# Editing an antibody Fv against adenosylmethionine decarboxylase

Target, adenosylmethionine decarboxylase from an Acidobacteriota bacterium: MAVGKHIAPLRQSARSGQTRRHVLIDAWGSPAERLDDAEGIRALLERVVNVLGATLLDLSLRRFSPQGVTAVAMLAESHLAVHTWPELNYFAADLFYCGAGDSEKAMQLLVEELGAVEVRQHDVARGYDQRPAPVEAPAPSGGTQ

Starting Fv, numbered sequentially along each chain: VH: QVQLVQSGAEVKKPGASVKVSCKASGYTFTKYNISWVRQAPGQGLEWMGVITSYGETAYAQKLQGRVTMTTDTSTSTAYMELRSLRSDDTAVYYCARRYKLKMDVWGQGTTVTVSS VL: DIQMTQSPSSLSASVGDRVTITCRASEDIGSFLSWYQQKPGKAPKLLIYAADDLQTGVPSRFSGSGSGTDFTLTISSLQPEDFATYYCQQLAIGGTFGQGTKLEIK

Structure prediction before any mutation:
Amino acid sequence: MAVGKHIAPLRQSARSGQTRRHVLIDAWGSPAERLDDAEGIRALLERVVNVLGATLLDLSLRRFSPQGVTAVAMLAESHLAVHTWPELNYFAADLFYCGAGDSEKAMQLLVEELGAVEVRQHDVARGYDQRPAPVEAPAPSGGTQ
Amino acid sequence: QVQLVQSGAEVKKPGASVKVSCKASGYTFTKYNISWVRQAPGQGLEWMGVITSYGETAYAQKLQGRVTMTTDTSTSTAYMELRSLRSDDTAVYYCARRYKLKMDVWGQGTTVTVSS
Amino acid sequence: DIQMTQSPSSLSASVGDRVTITCRASEDIGSFLSWYQQKPGKAPKLLIYAADDLQTGVPSRFSGSGSGTDFTLTISSLQPEDFATYYCQQLAIGGTFGQGTKLEIK
Repeated sequence: MAVGKHIAPLRQSARSGQTRRHVLIDAWGSPAERLDDAEGIRALLERVVNVLGATLLDLSLRRFSPQGVTAVAMLAESHLAVHTWPELNYFAADLFYCGAGDSEKAMQLLVEELGAVEVRQHDVARGYDQRPAPVEAPAPSGGTQ
Repeated sequence: QVQLVQSGAEVKKPGASVKVSCKASGYTFTKYNISWVRQAPGQGLEWMGVITSYGETAYAQKLQGRVTMTTDTSTSTAYMELRSLRSDDTAVYYCARRYKLKMDVWGQGTTVTVSS
Repeated sequence: DIQMTQSPSSLSASVGDRVTITCRASEDIGSFLSWYQQKPGKAPKLLIYAADDLQTGVPSRFSGSGSGTDFTLTISSLQPEDFATYYCQQLAIGGTFGQGTKLEIK
């Protein structure tokens, strides 16, 4: 990749302090051929990012021998990652996202298109506002921790 | 026209087994999963299990060990066998096509009556 | 198994009323929830899937909302053909149904 992508996008300052969601998924029962289709997975992740309304900065994908795919979409202040095990009909995914888009619909699209039959989801609140209450008042610069 | 047609009503004695068939037409059978649901008289819907197009199954915990779900792709037919029948297995048994994570097409139901 | 608790178990309403039925899951199921209508002697009919997606051919007076553990089915203006029993179903792990809500004419 030459010159066009070396400039980091400006960070959005709106929604400072907004809680971020970290959605973790285990999915079972996916057809092996879908889980080993690297170009299909690439196209699917681009669609998922579009449903989120997120800005895709980069998408890295690696095929494994004899099978399996790992893909990571770098999003503005976010990420979406997928790891597949075709031999187990299983994949794991995680979305760290705080934008206005519908993260539930985005993850639904991923699960449906990879053909999973069972899905376990965990949803974890993340962000600066999740800092535990201190025993005493924090120092003026303590908000950086 | 997508259709699931089930086998006819069955009357069984306690301790017997029943095998209900579900013949699919109007779609590519091997691209969809089949789920089974039952409904006892006057009661709600009870999920029994699912079988994938490649033979993997997941069963309701209370039925584990008594139920077997299979498919025959050459005839586009799914089967559900329930063993060691009891009177509380009396119900209407439905098959339903499962596409991704929805059950959109249902069979007409098969009444199974278990009585001594 | 994930338990689904549906509320109310029955209700009476008049044609034209707005009705709301709720469903609560014992654990986070994301958006993997469906709503069904069932009339006596008939197989269930899918209304809503994925919490809020309307199934093809279902009237727009039906709508769904929610995610995680709390979900709602709404009928915005009740019609005579809507008197039936309604079920929610989770499709995350297994396929557990709620116990049903019987909607009767007042």

All structures and binding effects here are model predictions, and experiments might show something different.

## Heavy T52F and Y54S

The first mutant combines heavy T52F and Y54S, and scores far below the starting design, which remains the reference (the best design so far). Heavy T52 rests against target V117, while heavy Y54 hydrogen-bonds to the backbone of target G29 and S30 and lies against S30, P31 and N89. The mutant cannot be placed reliably on the target. Phenylalanine may crowd its site and serine may leave a gap, but their effects cannot be separated.

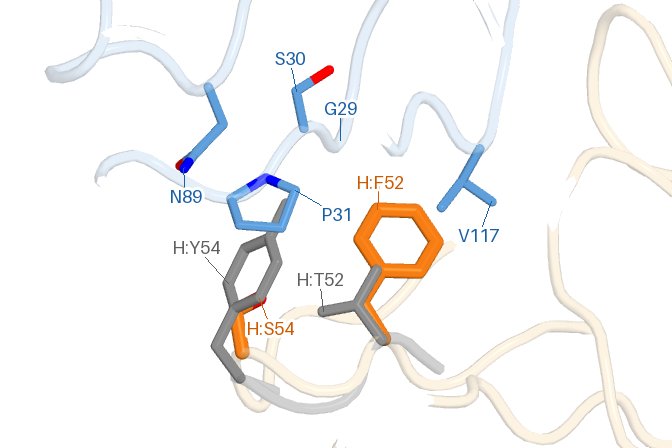
Heavy Y54S and T52F beside target G29, S30, P31, N89 and V117, with old side chains gray, new ones orange and target residues blue. Throughout, dashed lines are the polar contacts of just the one model drawn; a bond that most other predictions lack is treated as absent in the text.

## Heavy N33V

Heavy N33V leaves predicted binding about the same and is not kept. Asparagine and valine both only graze target V117, so the more hydrophobic side chain probably has little to bury itself against.

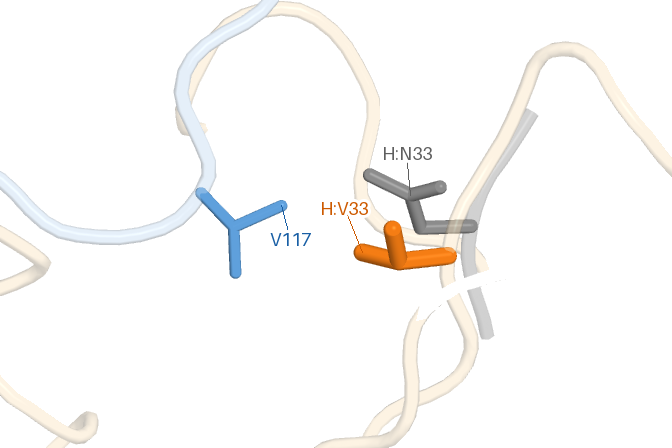
Heavy N33V with target V117.

## Heavy V50T

Heavy V50T is expected to hurt, so the reference stands. Valine sits against target V117, whereas threonine hardly meets it. The two are similar in shape, which suggests that a hydroxyl is a poor substitute for a methyl beside this nonpolar residue.

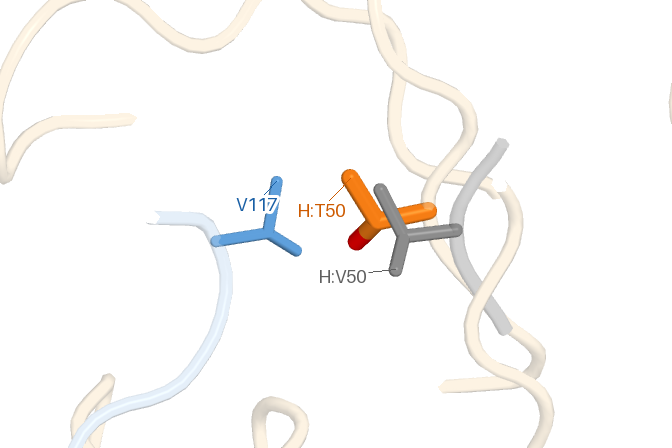
Heavy V50T with target V117.

## Light G95Y

With light G95Y, the modelled interface improves, and this mutant becomes the reference. Glycine at this CDR-L3 position makes no lasting contact. Tyrosine both presses against target V117 and hydrogen-bonds to its backbone, a pairing that plausibly explains the gain.

Other contacts shift too. Heavy L101 trades target V111 for Q108 and E112, heavy T52 leaves target V117, and heavy K100 loses its salt bridge to target E113.

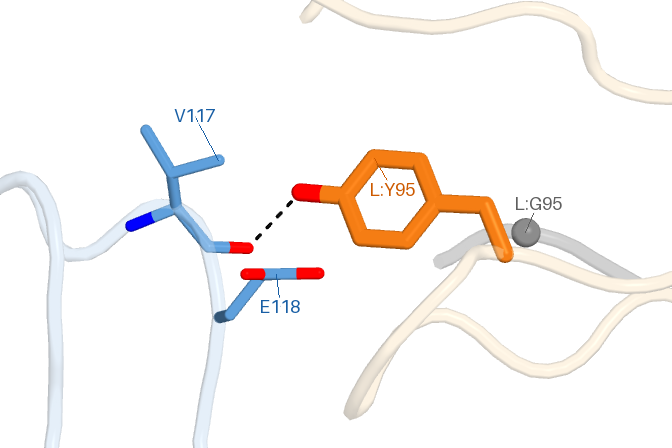
Light G95Y with target V117 and E118.

## Light D52E

The light D52E mutant scores about level with the reference and is set aside. Aspartate in CDR-L2 forms a salt bridge with target K105, while the longer glutamate finds no stable partner. That bridge apparently contributes little.

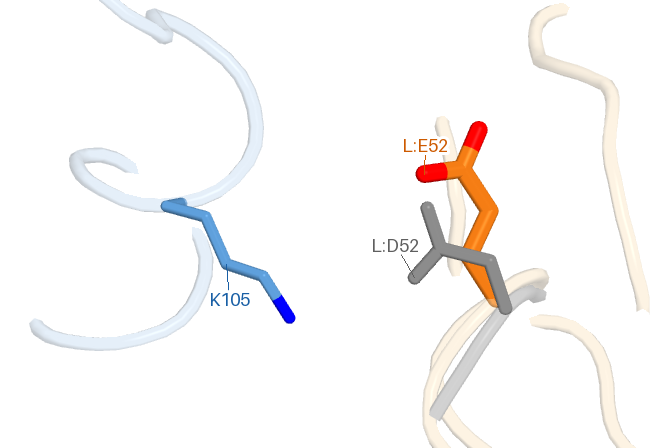
Light D52E with target K105.

## Heavy V50A and light Y95N

Together, heavy V50A and light Y95N are predicted to diminish binding greatly, and neither is kept. Both original side chains lean on target V117, and the tyrosine also bonds to its backbone. No dependable binding position emerges for the mutant. Shrinking both residues probably leaves target V117 poorly covered.

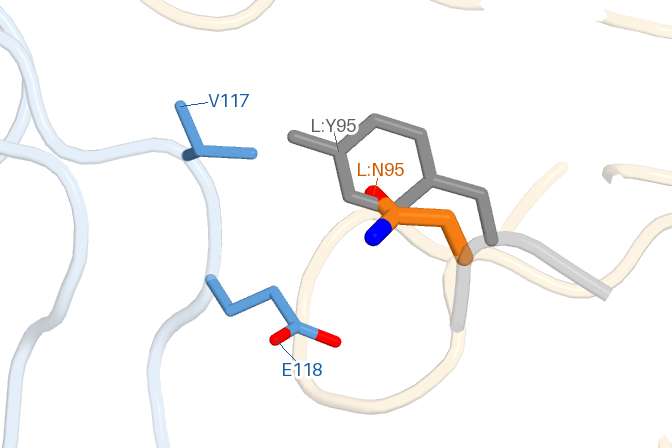
Light Y95N with target V117 and E118.

## Light G30K and D53E

A mutant carrying light G30K and D53E is far less likely to bind, by the model, and is dropped. In the reference, light G30 just brushes target Q121, and light D53 forms a salt bridge with target K105. The mutant's placement is too uncertain to show whether the bulky lysine, the lengthened acid or both are responsible.

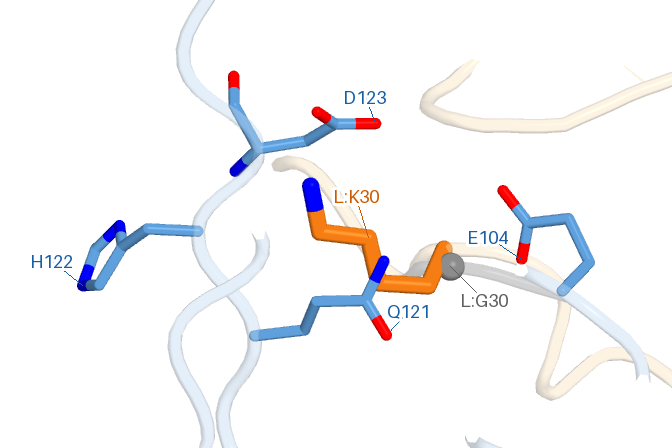
Light G30K, overlaid on the earlier design's pose, with target E104, Q121, H122 and D123.

## Heavy R98W

The modelled interface deteriorates sharply with heavy R98W, leaving the reference unchanged. The CDR-H3 arginine hydrogen-bonds to the backbone of target V117, whereas tryptophan packs against that residue.

Heavy K100 regains its bridge to target E113 and heavy L101 returns to target V111. However, heavy L101 and light S31 lose their contacts with target Q108, and light I93 leaves target V119. These scattered shifts suggest that the large, rigid ring fits only by displacing its neighbors.

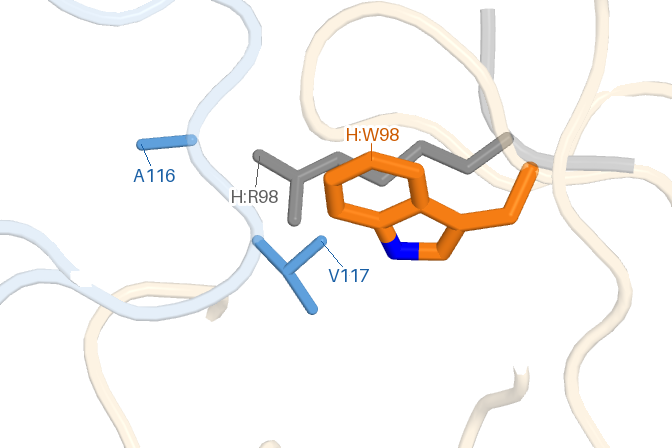
Heavy R98W with target A116 and V117.

## Heavy V50T and light F32I

Heavy V50T paired with light F32I scores far below the reference and is discarded. Heavy V50 normally meets target V117, and light F32 in CDR-L1 spans target Q108, V111 and V119. The mutant has no trustworthy pose. Heavy V50T alone is less damaging in the starting design, so replacing the flat ring with a branched chain may add to the cost.

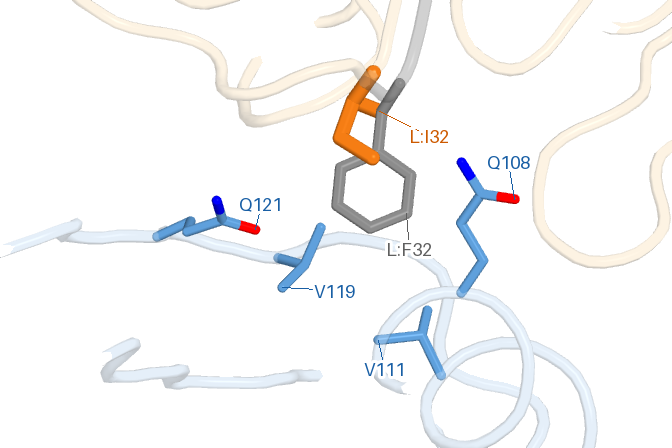
Light F32I, overlaid on the earlier design's pose, with target Q108, V111, V119 and Q121.

## Light S31T

Light S31T is expected neither to help nor to hurt, and serine stays. Threonine preserves the hydrogen bond to target Q108 and adds packing against target E104. Meanwhile, light I93 gains target W28 and light F32 loses target Q108, changes that may roughly cancel.

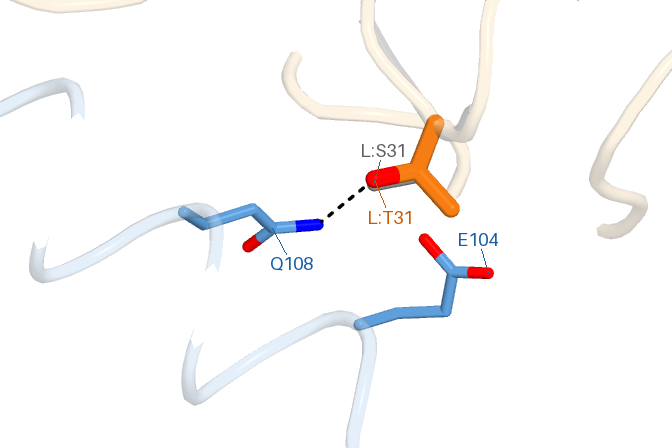
Light S31T with target E104 and Q108.

## Heavy A58F and L101F

Heavy A58F and L101F together are predicted to boost binding, and both enter the reference. In CDR-H2, heavy A58 scarcely reaches target E118, but phenylalanine covers target W28, G29, V117 and E118. In CDR-H3, heavy L101 lies against polar target Q108 and E112, while its replacement keeps E112 and reaches nonpolar V111, A116 and V119.

Heavy K100 also recovers its salt bridge to target E113, though light S31 loses its bond to target Q108. Burying more hydrophobic surface is the likely benefit, but neither ring is tested alone.

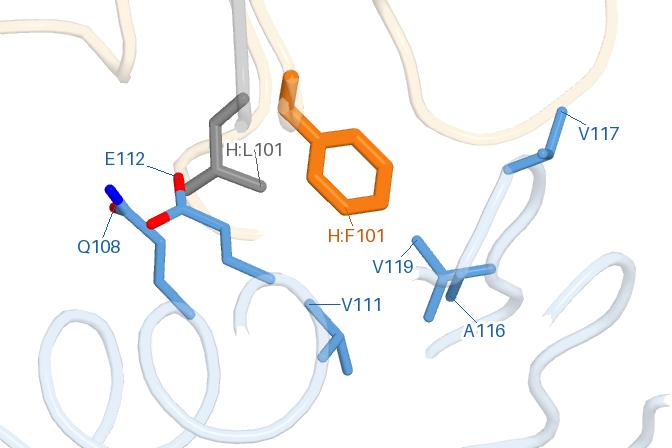
Heavy L101F with target Q108, V111, E112, A116, V117 and V119.

## Light G30F and F32G

Combining light G30F with F32G is expected to hurt, and the reference holds. Light position 30 goes from skimming target E104 and Q121 to packing against both, along with V23, I25, M107 and Q108. Light position 32 gives up its packing on target Q108, V111 and V119, making only a backbone hydrogen bond to Q108.

Light D28 gains a salt bridge to target R21, but light I93 loses target V119 and heavy Y54 no longer packs against target S30. The broad new patch apparently cannot repay what is lost.

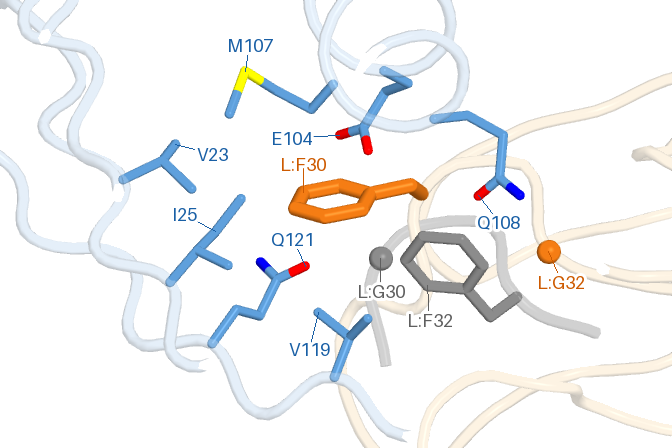
Light G30F and F32G with target V23, I25, E104, M107, Q108, V119 and Q121.

## Light D28H and F32T

With light D28H and F32T, the mutant is about as likely to bind as the reference, by the model, and is not adopted. Light D28 contacts target Q121 but sits near the like-charged target D123. Histidine hydrogen-bonds to and packs against both. Light T32 gives up the ring's packing and only grazes target Q108. Relief of charge repulsion may offset that loss.

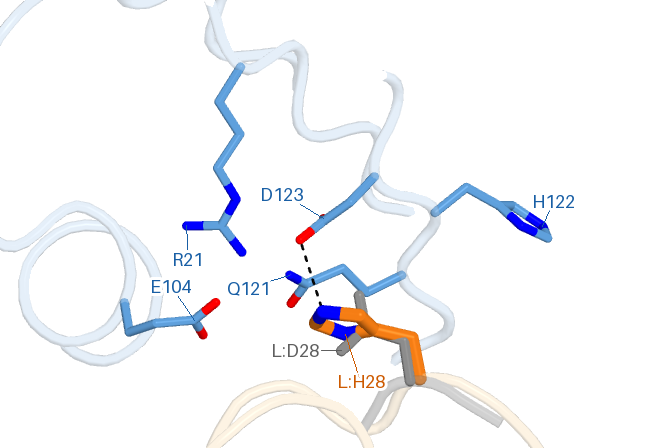
Light D28H with target R21, E104, Q121, H122 and D123.

## Light F32Y

Light F32Y makes no clear difference to predicted binding, so the reference is unchanged. Tyrosine still lies against target Q108 and V119, though no longer V111. The retained ring seems to do much the same job, and the hydroxyl gains no hydrogen bond to the target.

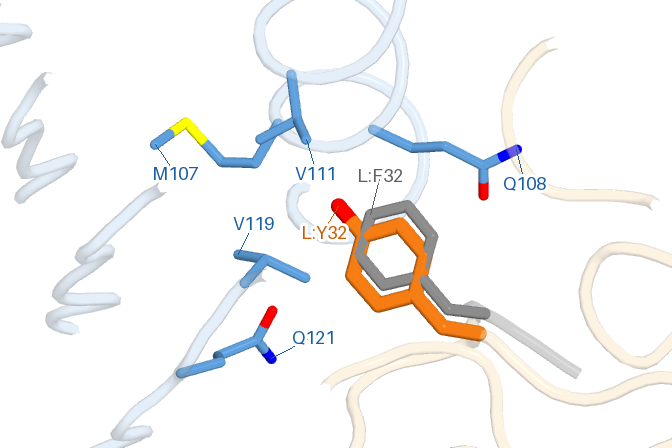
Light F32Y with target M107, Q108, V111, V119 and Q121.

## Light S31T alongside heavy F58 and F101

Tried on the current reference, light S31T again scores about the same and is left out. Serine now only brushes target E104 and Q108, while threonine packs against the former and hydrogen-bonds to the latter. Such polar contacts may earn little because they replace similar ones with water.

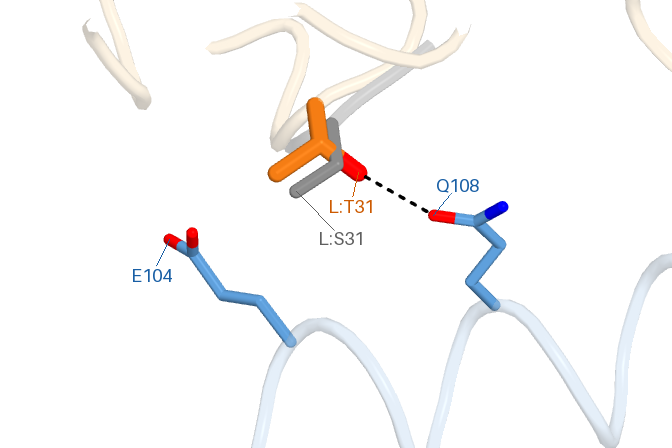
Light S31T with target E104 and Q108.

## Heavy R98V and light F32Y

The mutant with heavy R98V and light F32Y scores above the reference and replaces it. Valine gives up the arginine's hydrogen bond to the target V117 backbone and has no regular target contact. Tyrosine again keeps target Q108 and V119 while losing V111.

Since light F32Y alone is neutral on the same reference, the gain points to heavy R98V or to the combination. The contacts do not explain it. A compact, uncharged residue may ease crowding or avoid burying a charge, and crowding would also fit the result with tryptophan.

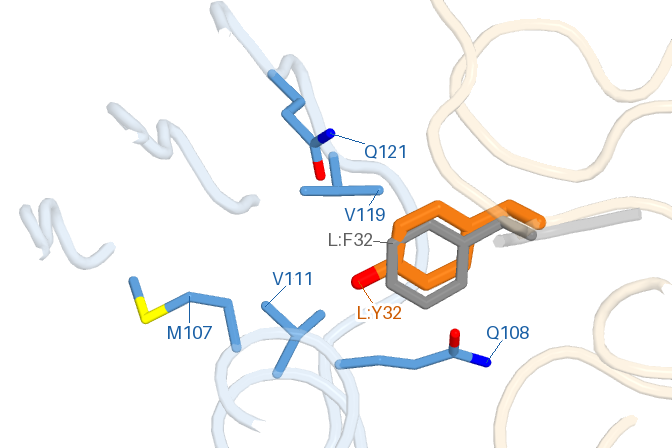
Light F32Y with target M107, Q108, V111, V119 and Q121.

## Light Y32S and I93L

Under light Y32S and I93L, the modelled interface deteriorates, and neither edit is kept. Serine loses the tyrosine's contacts with target Q108 and V119. Leucine keeps target E118 and gains W28, but lets go of V119 and R120. Both edits withdraw from target V119, which may explain the decline.

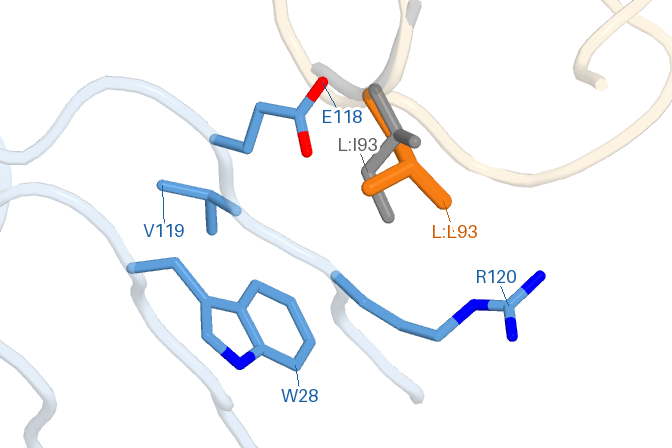
Light I93L with target W28, E118, V119 and R120.

## The resulting design

The best design overall carries heavy A58F, R98V and L101F with light F32Y and G95Y. It scores far above the starting design, and its interface is predicted with confidence.

Final sequence: VH: QVQLVQSGAEVKKPGASVKVSCKASGYTFTKYNISWVRQAPGQGLEWMGVITSYGETFYAQKLQGRVTMTTDTSTSTAYMELRSLRSDDTAVYYCARVYKFKMDVWGQGTTVTVSS VL: DIQMTQSPSSLSASVGDRVTITCRASEDIGSYLSWYQQKPGKAPKLLIYAADDLQTGVPSRFSGSGSGTDFTLTISSLQPEDFATYYCQQLAIGYTFGQGTKLEIK

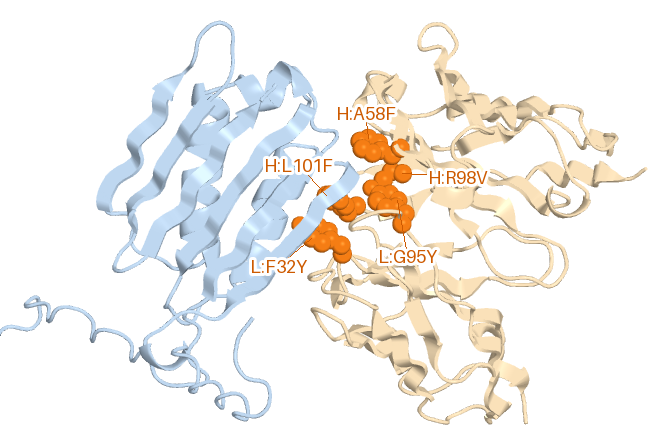
The whole final complex, with the target pale blue, the binder pale orange and side chains that differ from the start as orange spheres.

## What this target wants from a binder

The predictions favor hydrophobic cover and backbone hydrogen bonds along the target strand from V117 to R120. Nonpolar heavy V50 and aromatic heavy F58, heavy F101 and light Y95 surround target V117. Heavy F101, light I93 and a phenylalanine or tyrosine at light 32 cover target V119. Light Y95 bonds to the target V117 backbone, while the backbones of light A92 and G94 bond to target V119 and E118, respectively.

Around this core, the favored design keeps heavy Y54 against the target's G29 to P31 loop, with salt bridges from heavy K100 to target E113 and from light E27 to target R120. A small, uncharged residue appears to suit heavy 98, at least alongside light Y32.

The predictions argue against tryptophan at heavy 98 and threonine at heavy 50. Removing the rings at heavy 54, light 32 or light 95 also looks risky, although that evidence comes from paired edits and one such pair is neutral. Conservative edits at light 31 and 52 change little, and extra contacts at the rim do not appear worth uncovering the central strand.